Fitting a nanobody to the strand edge of a GNAT acetyltransferase

An exposed beta strand poses a chemical problem. Its backbone offers hydrogen bonds, but water satisfies these too, so a binder must also suit the surrounding side chains, which here mix greasy isoleucines with lysines and acidic residues. The target is a bacterial acetyltransferase of the GNAT family, and the binder is a 125-residue nanobody. All structures and outcomes here come from computation rather than experiment.

Target sequence: MEYIIKKHDNKFFIEDEVNNLIAEITFYFSDDKTIVIDHTYVSENLKGKGVATMLLDKTVEYARNKNYKIVPLCSFAVKKLNESDKYKDVLK

Starting nanobody: DVQLVESGGGLVNPGGSLRLSCAASGRPVSEYTMGWFRQAPGKEREFVVAIDVNDNEYDAVSLEGRFTISRDNAKNTVYLQINSLRPEDTAVYYCASGHYSSTFILLNENYFDYWGQGTLVTVSS

The two are predicted to dock like this:
């Protein structure tokens, strides 16, 4: 089944066929060039499939395209953004 | 009725970036769900990204976040930003407009009413 990442306002999220939320990552602006990733959620049925990482990578690409820096606040984002150098360009 | 003209295609190296434009005339792009599709040689046309009238953006997870849609209402133009280009991204890219904003409907090209002629992107191997 093809999943679609939807973006609206300050979140990236995935819905099922009946519009139930099944995964999300949210952020807020701490200043005009910095976003703070404050929440991630993945439904139990999607765990172990890399969905949270897909949402994080989409958020990173959004930040790269806008020249924003990222401050991770939620535990998933803290762990994932700090575990490799590939995010060094956006990490504040 | 809206008329759509894509531009910006060309030959690019792997790992590069490219921005495609879709200039619209006849009606404002803000009145439509605007989408990008692509058709690789020998394959069916497939959904890439879309933006609806409420600024919800949609992109296929299988494309790994490398494709971003944006809309400039003042220029009546929609853009596709393609990053980290790969040889498999070689395709004709089409801009399309429609009236639906349901996630799974947007995967189906038949729900888009107006189409551009396409612009070719070739990523060297």
């Amino acid at each position: 089944m093809e999943y679609i990442i939807k973006k609206h306002d300050n979140k990236f999220f995935i819905e099922d066929e009946v519009n139930n939320l099944i995964a999300e990552i949210t952020f807020y602006f701490s200043d005009d060039k910095t976003i703070v990733i404050d929440h991630t959620y993945v439904s139990e049925n999607l765990k172990g499939k890399g969905v949270a990482t897909m949402l994080l990578d989409k958020t990173v690409e959004y930040a790269r395209n806008k020249n924003y820096k990222i401050v991770p606040l939620c535990s998933f984002a803290v762990k994932k953004l700090n575990e490799s150098d590939k995010y060094k360009d956006v990490l504040k | 009725d809206v008329q759509l003209v894509e531009s910006g295609g060309g030959l690019v190296n792997p790992g590069g970036s490219l921005r495609l434009s879709c200039a619209a005339s006849g009606r404002p792009v803000s009145e439509y769900t605007m989408g990008w599709f692509r058709q690789a040689p020998g394959k069916e046309r497939e959904f890439v990204v879309a933006i609806d009238v409420n600024d919800n953006e949609y992109d296929a997870v299988s494309l790994e976040g490398r494709f971003t849609i944006s809309r400039d209402n003042a220029k009546n133009t929609v853009y596709l930003q393609i990053n980290s280009l790969r040889p498999e991204d070689t395709a004709v890219y089409y801009c399309a407009s429609g009236h639906y904003s349901s996630t799974f409907i947007l995967l189906n090209e038949n729900y888009f009413d107006y189409w551009g002629q396409g612009t070719l992107v070739t990523v060297s191997s």

Residues are numbered sequentially along each chain, not by an antibody scheme. At the start, the binder's CDR2 loop and adjoining framework pair with the backbone of target Tyr3, Ile5 and Lys7, while CDR3 lies by target Ile4 and Glu17. Every substitution is in the binder, and each mutant is compared with the template, the best design so far.

Problem. The first mutant combines Asp55Asn, Asp59Thr and Phe104Tyr. Asp55 grazes target Lys7 and His8, Asp59 pairs with the target Ile5 backbone and forms a salt bridge with target Lys58, and Phe104 rests on target Met1, Asp16 and Glu17. Is predicted affinity better than the starting design's?

Solution. Yes, far better, and this mutant becomes the template. Asn55 remains peripheral, and Thr59 trades the salt bridge for a hydrogen bond. Tyr104 adds packing on target Tyr3, Ile4 and Glu15 and hydrogen-bonds to the Glu15 backbone. Its hydroxyl plausibly anchors the ring, though the three substitutions cannot be credited separately.

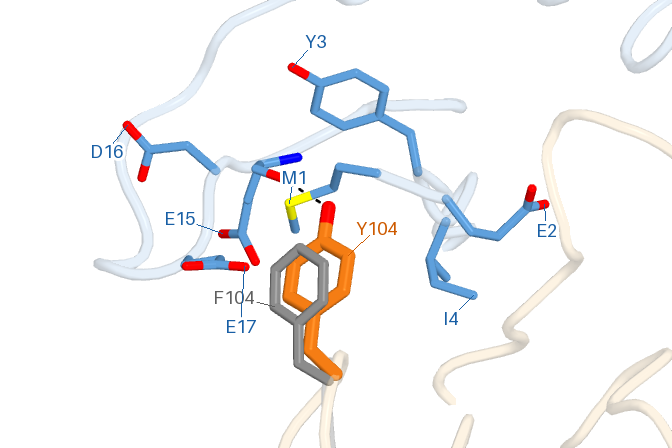
Phe104Tyr near target Tyr3, Ile4 and Glu15 to Glu17, with the old side chain gray, the new one orange and target residues blue. The close-ups each come from a single predicted structure, whose polar contacts are dashed; the text follows the consensus of the predictions, so the two can differ.

Problem. Binder Tyr104 now spans target Met1, Tyr3, Ile4 and Glu15 to Glu17. What happens to predicted affinity when Tyr104Ser is introduced?

Solution. It falls sharply. Ser104 makes no lasting contact, although binder Asn83 gains packing on target Glu61. A hydroxyl without the ring is apparently too short to reach across this site.

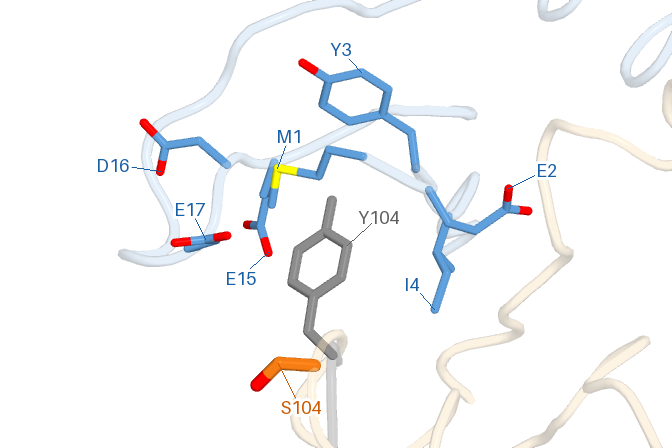
Tyr104Ser near target Tyr3, Ile4 and Glu15 to Glu17.

Problem. Binder Ile105, in CDR3, has no steady contact with the target. Does Ile105Ala leave predicted binding unchanged?

Solution. No, it goes up, and Ala105 is carried forward. Alanine makes no steady contact either, so the contacts do not explain the gain.

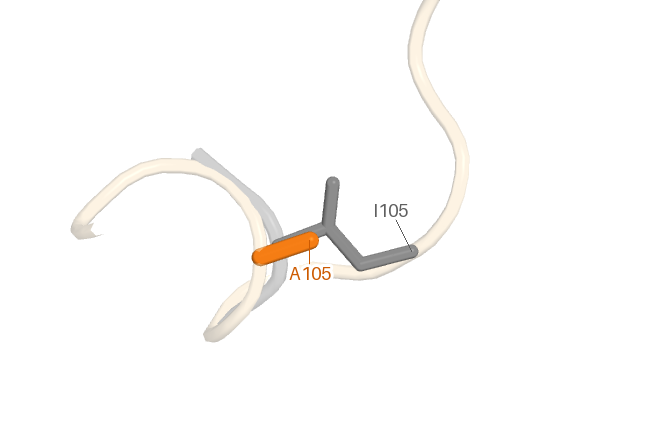
Ile105Ala, with no target residue close enough to draw.

Problem. Binder Thr59 bonds to target Ile5 and Lys58, and Thr103 leans on target Ile4. How does Thr59Arg with Thr103Asn look for predicted binding?

Solution. Very poor; the mutant cannot be placed reliably on the target. Arginine may be repelled by Lys58, and asparagine may suit the greasy Ile4 less well, but both ideas are conjecture.

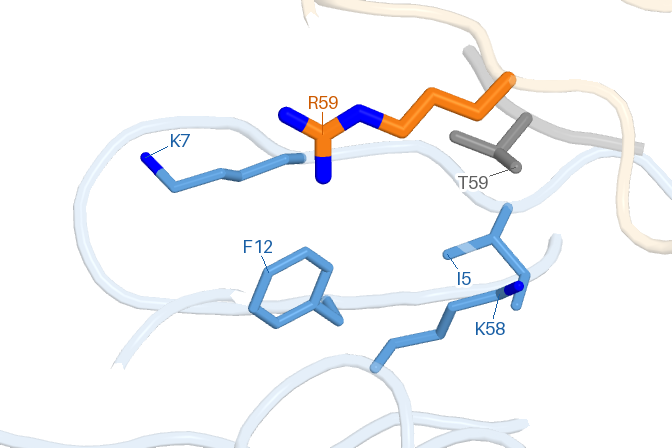
Thr59Arg near target Ile5, Lys7, Phe12 and Lys58.

Problem. Binder Asn54 brushes target His8, while Tyr104 covers target Met1, Tyr3, Ile4, Asp16 and Glu17 and bonds to the backbone of Ile4 and Glu15. Is Asn54Asp with Tyr104His expected to make the binder stickier?

Solution. No, probably much less sticky. Asp54 stays marginal, but His104 retains only packing on Glu17. The shorter ring likely cannot reach the backbone groups that tyrosine does.

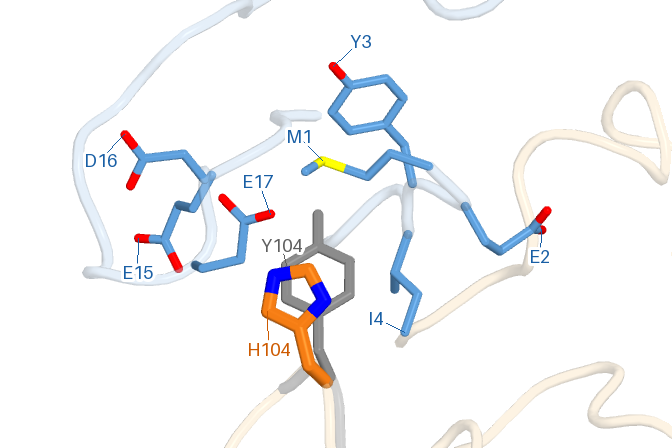
Tyr104His near target Tyr3, Ile4 and Glu15 to Glu17.

Problem. Besides Asn54 at the fringe of target His8, the binder has Asn56, which lies against target Lys6 and His8 and hydrogen-bonds to the latter. Which direction does predicted affinity move with Asn54Lys and Asn56Val?

Solution. Upward, and both join the template. Lys54 only skims His8, and Val56 keeps both packing contacts without the hydrogen bond. Valine favors strand conformations and may suit the lysine's hydrocarbon stem, although its share of the gain is unknown.

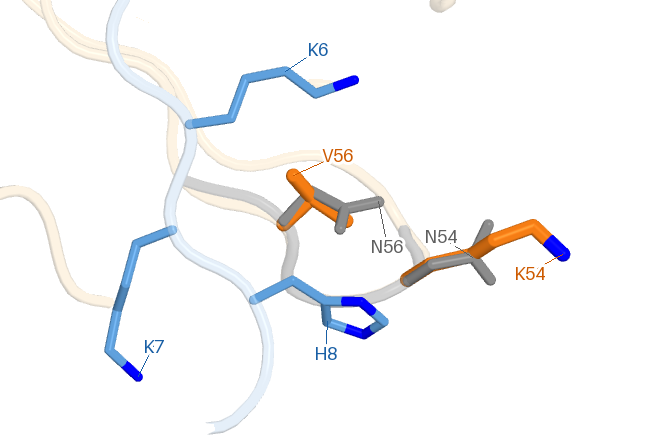
Asn56Val and Asn54Lys near target Lys6, Lys7 and His8.

Problem. Binder Tyr58 sits against target Ile4 and Lys6. Does Tyr58Trp give better predicted affinity than the template has?

Solution. No, much poorer. Trp58 touches the same residues and binder Thr103 gains contact with Lys6, but Tyr104 loses its hold on target Tyr3 and Ile4. The wider ring seems to displace the neighboring CDR3.

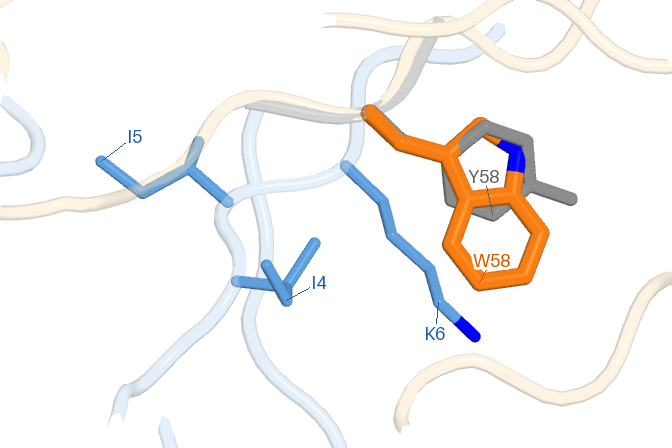
Tyr58Trp near target Ile4, Ile5 and Lys6.

Problem. Binder Glu57 packs and pairs backbones with target Lys7, and Tyr104 bridges target Tyr3 and Ile4 to the Glu15 to Glu17 stretch. What happens to predicted affinity with Glu57Met and Tyr104Asn?

Solution. It drops steeply. Met57 preserves both Lys7 contacts, but Asn104 has no stable partner and binder Val56 slips off target Lys6. Losing the ring is the likelier cause, though losing a negative charge beside Lys7 may contribute.

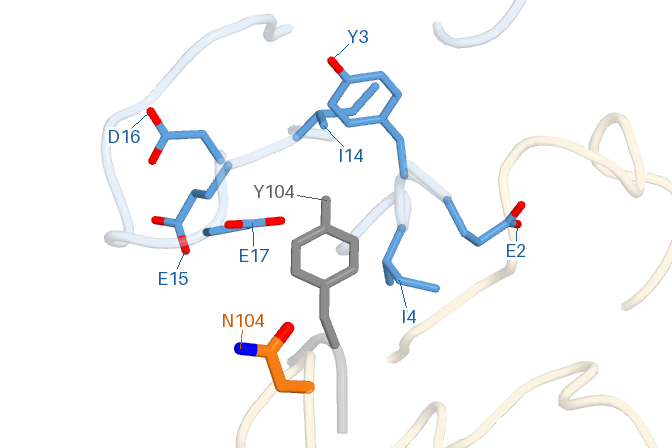
Tyr104Asn near target Tyr3, Ile4 and Ile14 to Glu17.

Problem. Binder Thr103 touches only target Ile4. Does Thr103Tyr leave predicted binding unchanged?

Solution. No, it goes far down. Tyr103 reaches target Glu2, Ile4 and Glu17 and bonds to the Glu2 backbone, while binder Thr68 and Leu106 also gain contacts. However, binder Phe47 leaves Ile4, and Tyr104 loses its Tyr3 packing and Ile4 backbone bond. The added bulk appears to buy new contacts at the expense of more valuable ones.

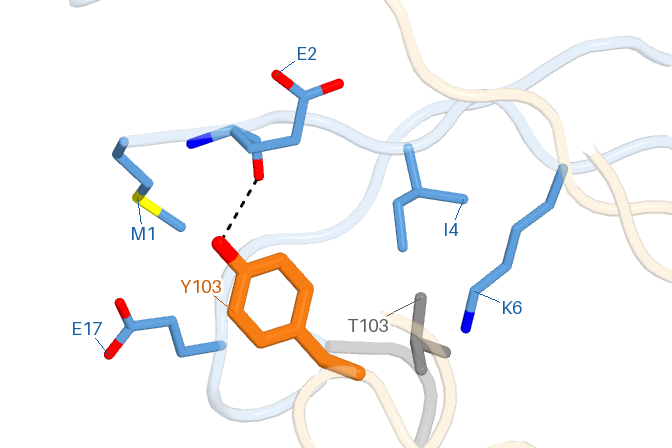
Thr103Tyr near target Glu2, Ile4, Lys6 and Glu17.

Problem. Binder Asn55 just reaches target Lys7, with which Glu57 packs and pairs. How does Asn55Glu with Glu57Arg look for predicted binding?

Solution. Poor; it deteriorates greatly. Glu55 remains at the margin, Arg57 keeps the backbone pairing but not the packing, and Tyr104 loses its bond to target Ile4. Repulsion between arginine and Lys7 is a reasonable suspect.

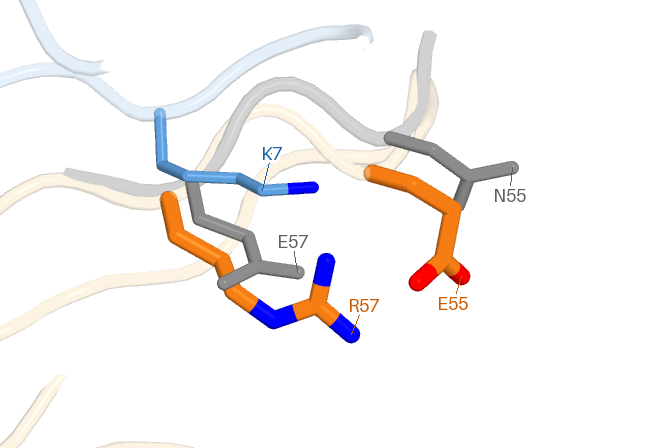
Glu57Arg and Asn55Glu near target Lys7.

Problem. Binder Tyr104 hydrogen-bonds to the backbone of target Ile4 and Glu15, and Leu106 grazes Ile4. Is Tyr104Phe with Leu106Val expected to make the binder stickier?

Solution. No, likely far less sticky. Neither new residue holds a contact, and binder Leu107 leaves target Glu2, though Lys54 gains a backbone bond to target His8. This supports the hydroxyl as an anchor, but phenylalanine does touch the target in the starting design, so Val106 may share the blame.

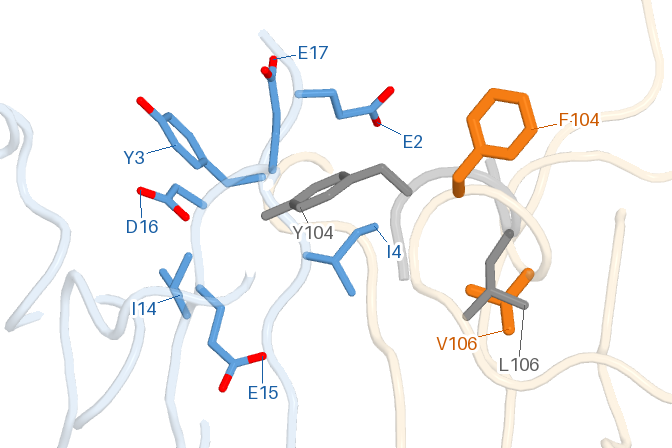
Tyr104Phe and Leu106Val near target Tyr3, Ile4 and Glu15 to Glu17.

Problem. Binder Lys54 makes only glancing contact with target His8. Which direction does predicted affinity move with Lys54Met?

Solution. Nowhere to speak of, and the template keeps Lys54. Met54 is just as peripheral, which suggests that the positive charge matters little here.

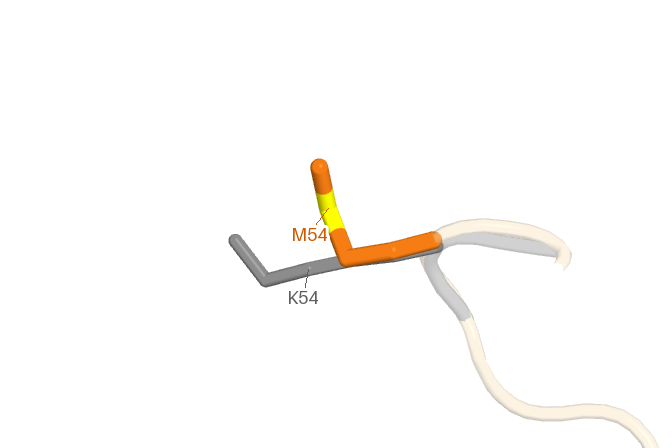
Lys54Met, with no target residue close enough to draw.

Problem. Binder Val56 rests on target Lys6 and His8, Thr59 meets target Ile5 and Lys58, and Tyr104 holds its site by target Ile4 and Glu15. Do Val56Gln, Thr59Leu and Tyr104Phe together give better predicted affinity?

Solution. No, far poorer, with no trustworthy arrangement of the complex. Two strand-favoring residues and a hydroxyl on the ring disappear at once, so the cause cannot be assigned.

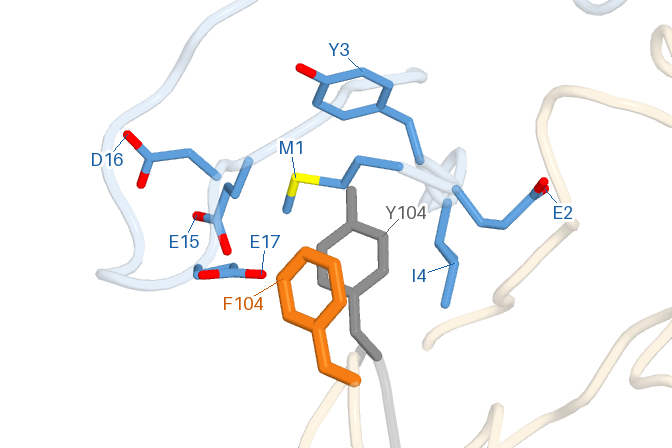
Tyr104Phe near target Tyr3, Ile4 and Glu15 to Glu17.

Problem. Binder Thr59 pairs with target Ile5 and packs on target Lys58, while Tyr104 lies among target Tyr3, Ile4, Asp16 and Glu17. What happens to predicted affinity with Thr59Ile and Tyr104Thr?

Solution. It falls a long way. Ile59 keeps the pairing but packs on target Ile5 and Phe12, and Thr104 touches only target Glu17 and Val18. Binder Lys54 gains a bond to target His8, but the framework loses bonds to target Glu2, Lys58 and Glu61, suggesting that the whole nanobody shifts.

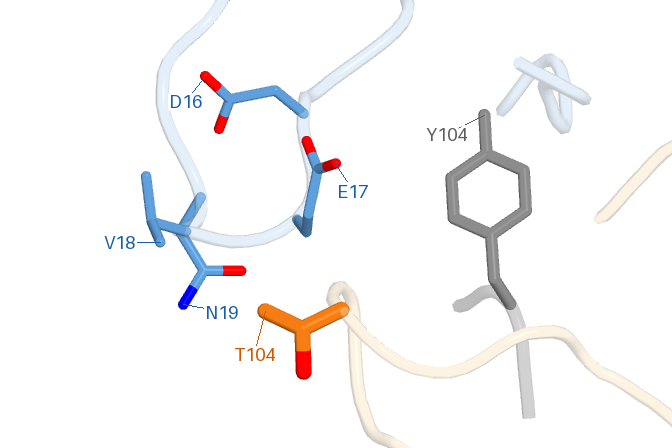
Tyr104Thr near target Asp16 to Asn19, with the old binder laid onto the new pose.

Problem. Binder Asn55 skims target Lys7, Thr103 leans on target Ile4, and Tyr104 bonds to target Ile4 and Glu15. Do Asn55Thr, Thr103Pro and Tyr104Trp leave predicted binding unchanged?

Solution. No, it goes down markedly. Thr55 stays peripheral and Pro103 still meets Ile4, but Trp104 touches only target Glu17. A larger ring seems unable to replace tyrosine's shape and hydroxyl, though proline may also bend the loop.

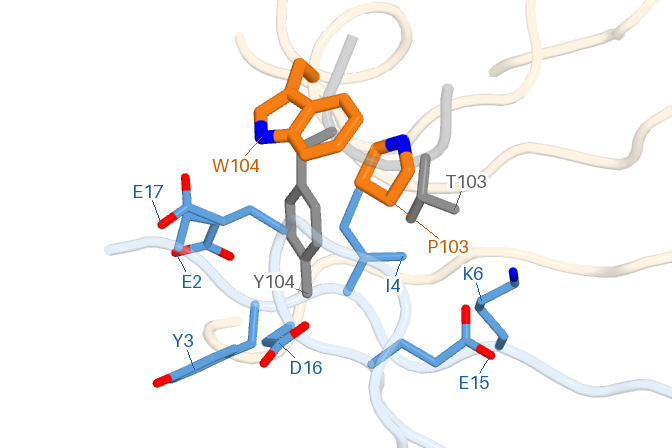
Tyr104Trp and Thr103Pro near target Tyr3, Ile4, Lys6 and Glu15 to Glu17.

Problem. Binder Val53 has no lasting target contact, and Thr59 lies against target Ile5 and Lys58. How does Val53Pro with Thr59Asp look for predicted binding?

Solution. Poor; it weakens. Pro53 remains out of contact, while Asp59 keeps the Ile5 pairing and regains the salt bridge to Lys58 without packing on it. The ion pair may not repay the cost of shedding water, or proline may strain CDR2.

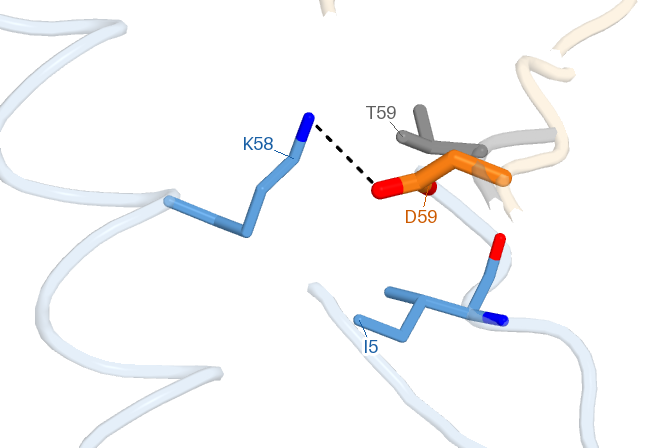
Thr59Asp near target Ile5 and Lys58.

Problem. Binder Glu57 pairs with target Lys7, Tyr58 covers target Ile4 and Lys6, and Leu107 packs on target Glu2 and Ile4. Are Glu57Thr, Tyr58Phe and Leu107Glu expected to make the binder stickier?

Solution. No, likely much less sticky, and no dependable binding position emerges. A carboxylate at 107 would face both an acid and a greasy side chain, but the other substitutions could also be responsible.

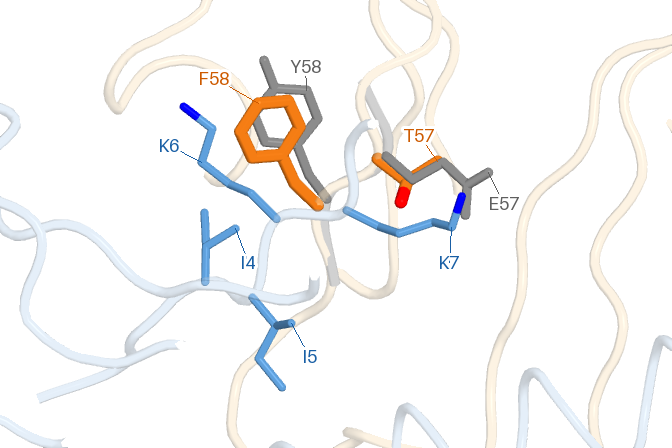
Glu57Thr and Tyr58Phe near target Ile4 to Lys7, with the mutant laid onto the template's pose.

The best design overall carries Asn54Lys, Asp55Asn, Asn56Val, Asp59Thr, Phe104Tyr and Ile105Ala. Its interface is modelled with confidence, and its predicted binding is far better than the starting nanobody's.

Final nanobody: DVQLVESGGGLVNPGGSLRLSCAASGRPVSEYTMGWFRQAPGKEREFVVAIDVKNVEYTAVSLEGRFTISRDNAKNTVYLQINSLRPEDTAVYYCASGHYSSTYALLNENYFDYWGQGTLVTVSS

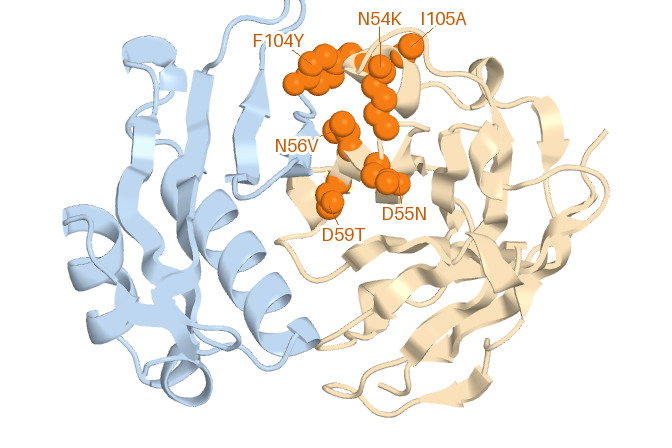
The final complex, with the target pale blue, the binder pale orange and side chains that differ from the start as orange spheres.

The predictions favor a binder that pairs backbones with target Lys7, Ile5 and Tyr3 through positions 57, 59 and 61. Along that stretch they favor compact Val56, acidic Glu57 beside target Lys7 and neutral Thr59 beside target Lys58, although these were tested only in combinations. Framework residues Ser62, Phe67 and Asn83 add hydrogen bonds to target Glu2, Lys58 and Glu61.

Target Ile4 is the hydrophobic center, surrounded by binder Phe47, Tyr58, Thr103, Tyr104 and Leu107. The clearest predicted preference is for tyrosine at 104, offering both a ring for packing and a hydroxyl for the target backbone; every mutant that replaces it fares far worse. Alanine is favored over isoleucine at 105, and position 54 accepts lysine or methionine. The predictions argue against extra bulk at 58 or 103 and, less certainly, against arginine facing the target's lysines or an acid at 107.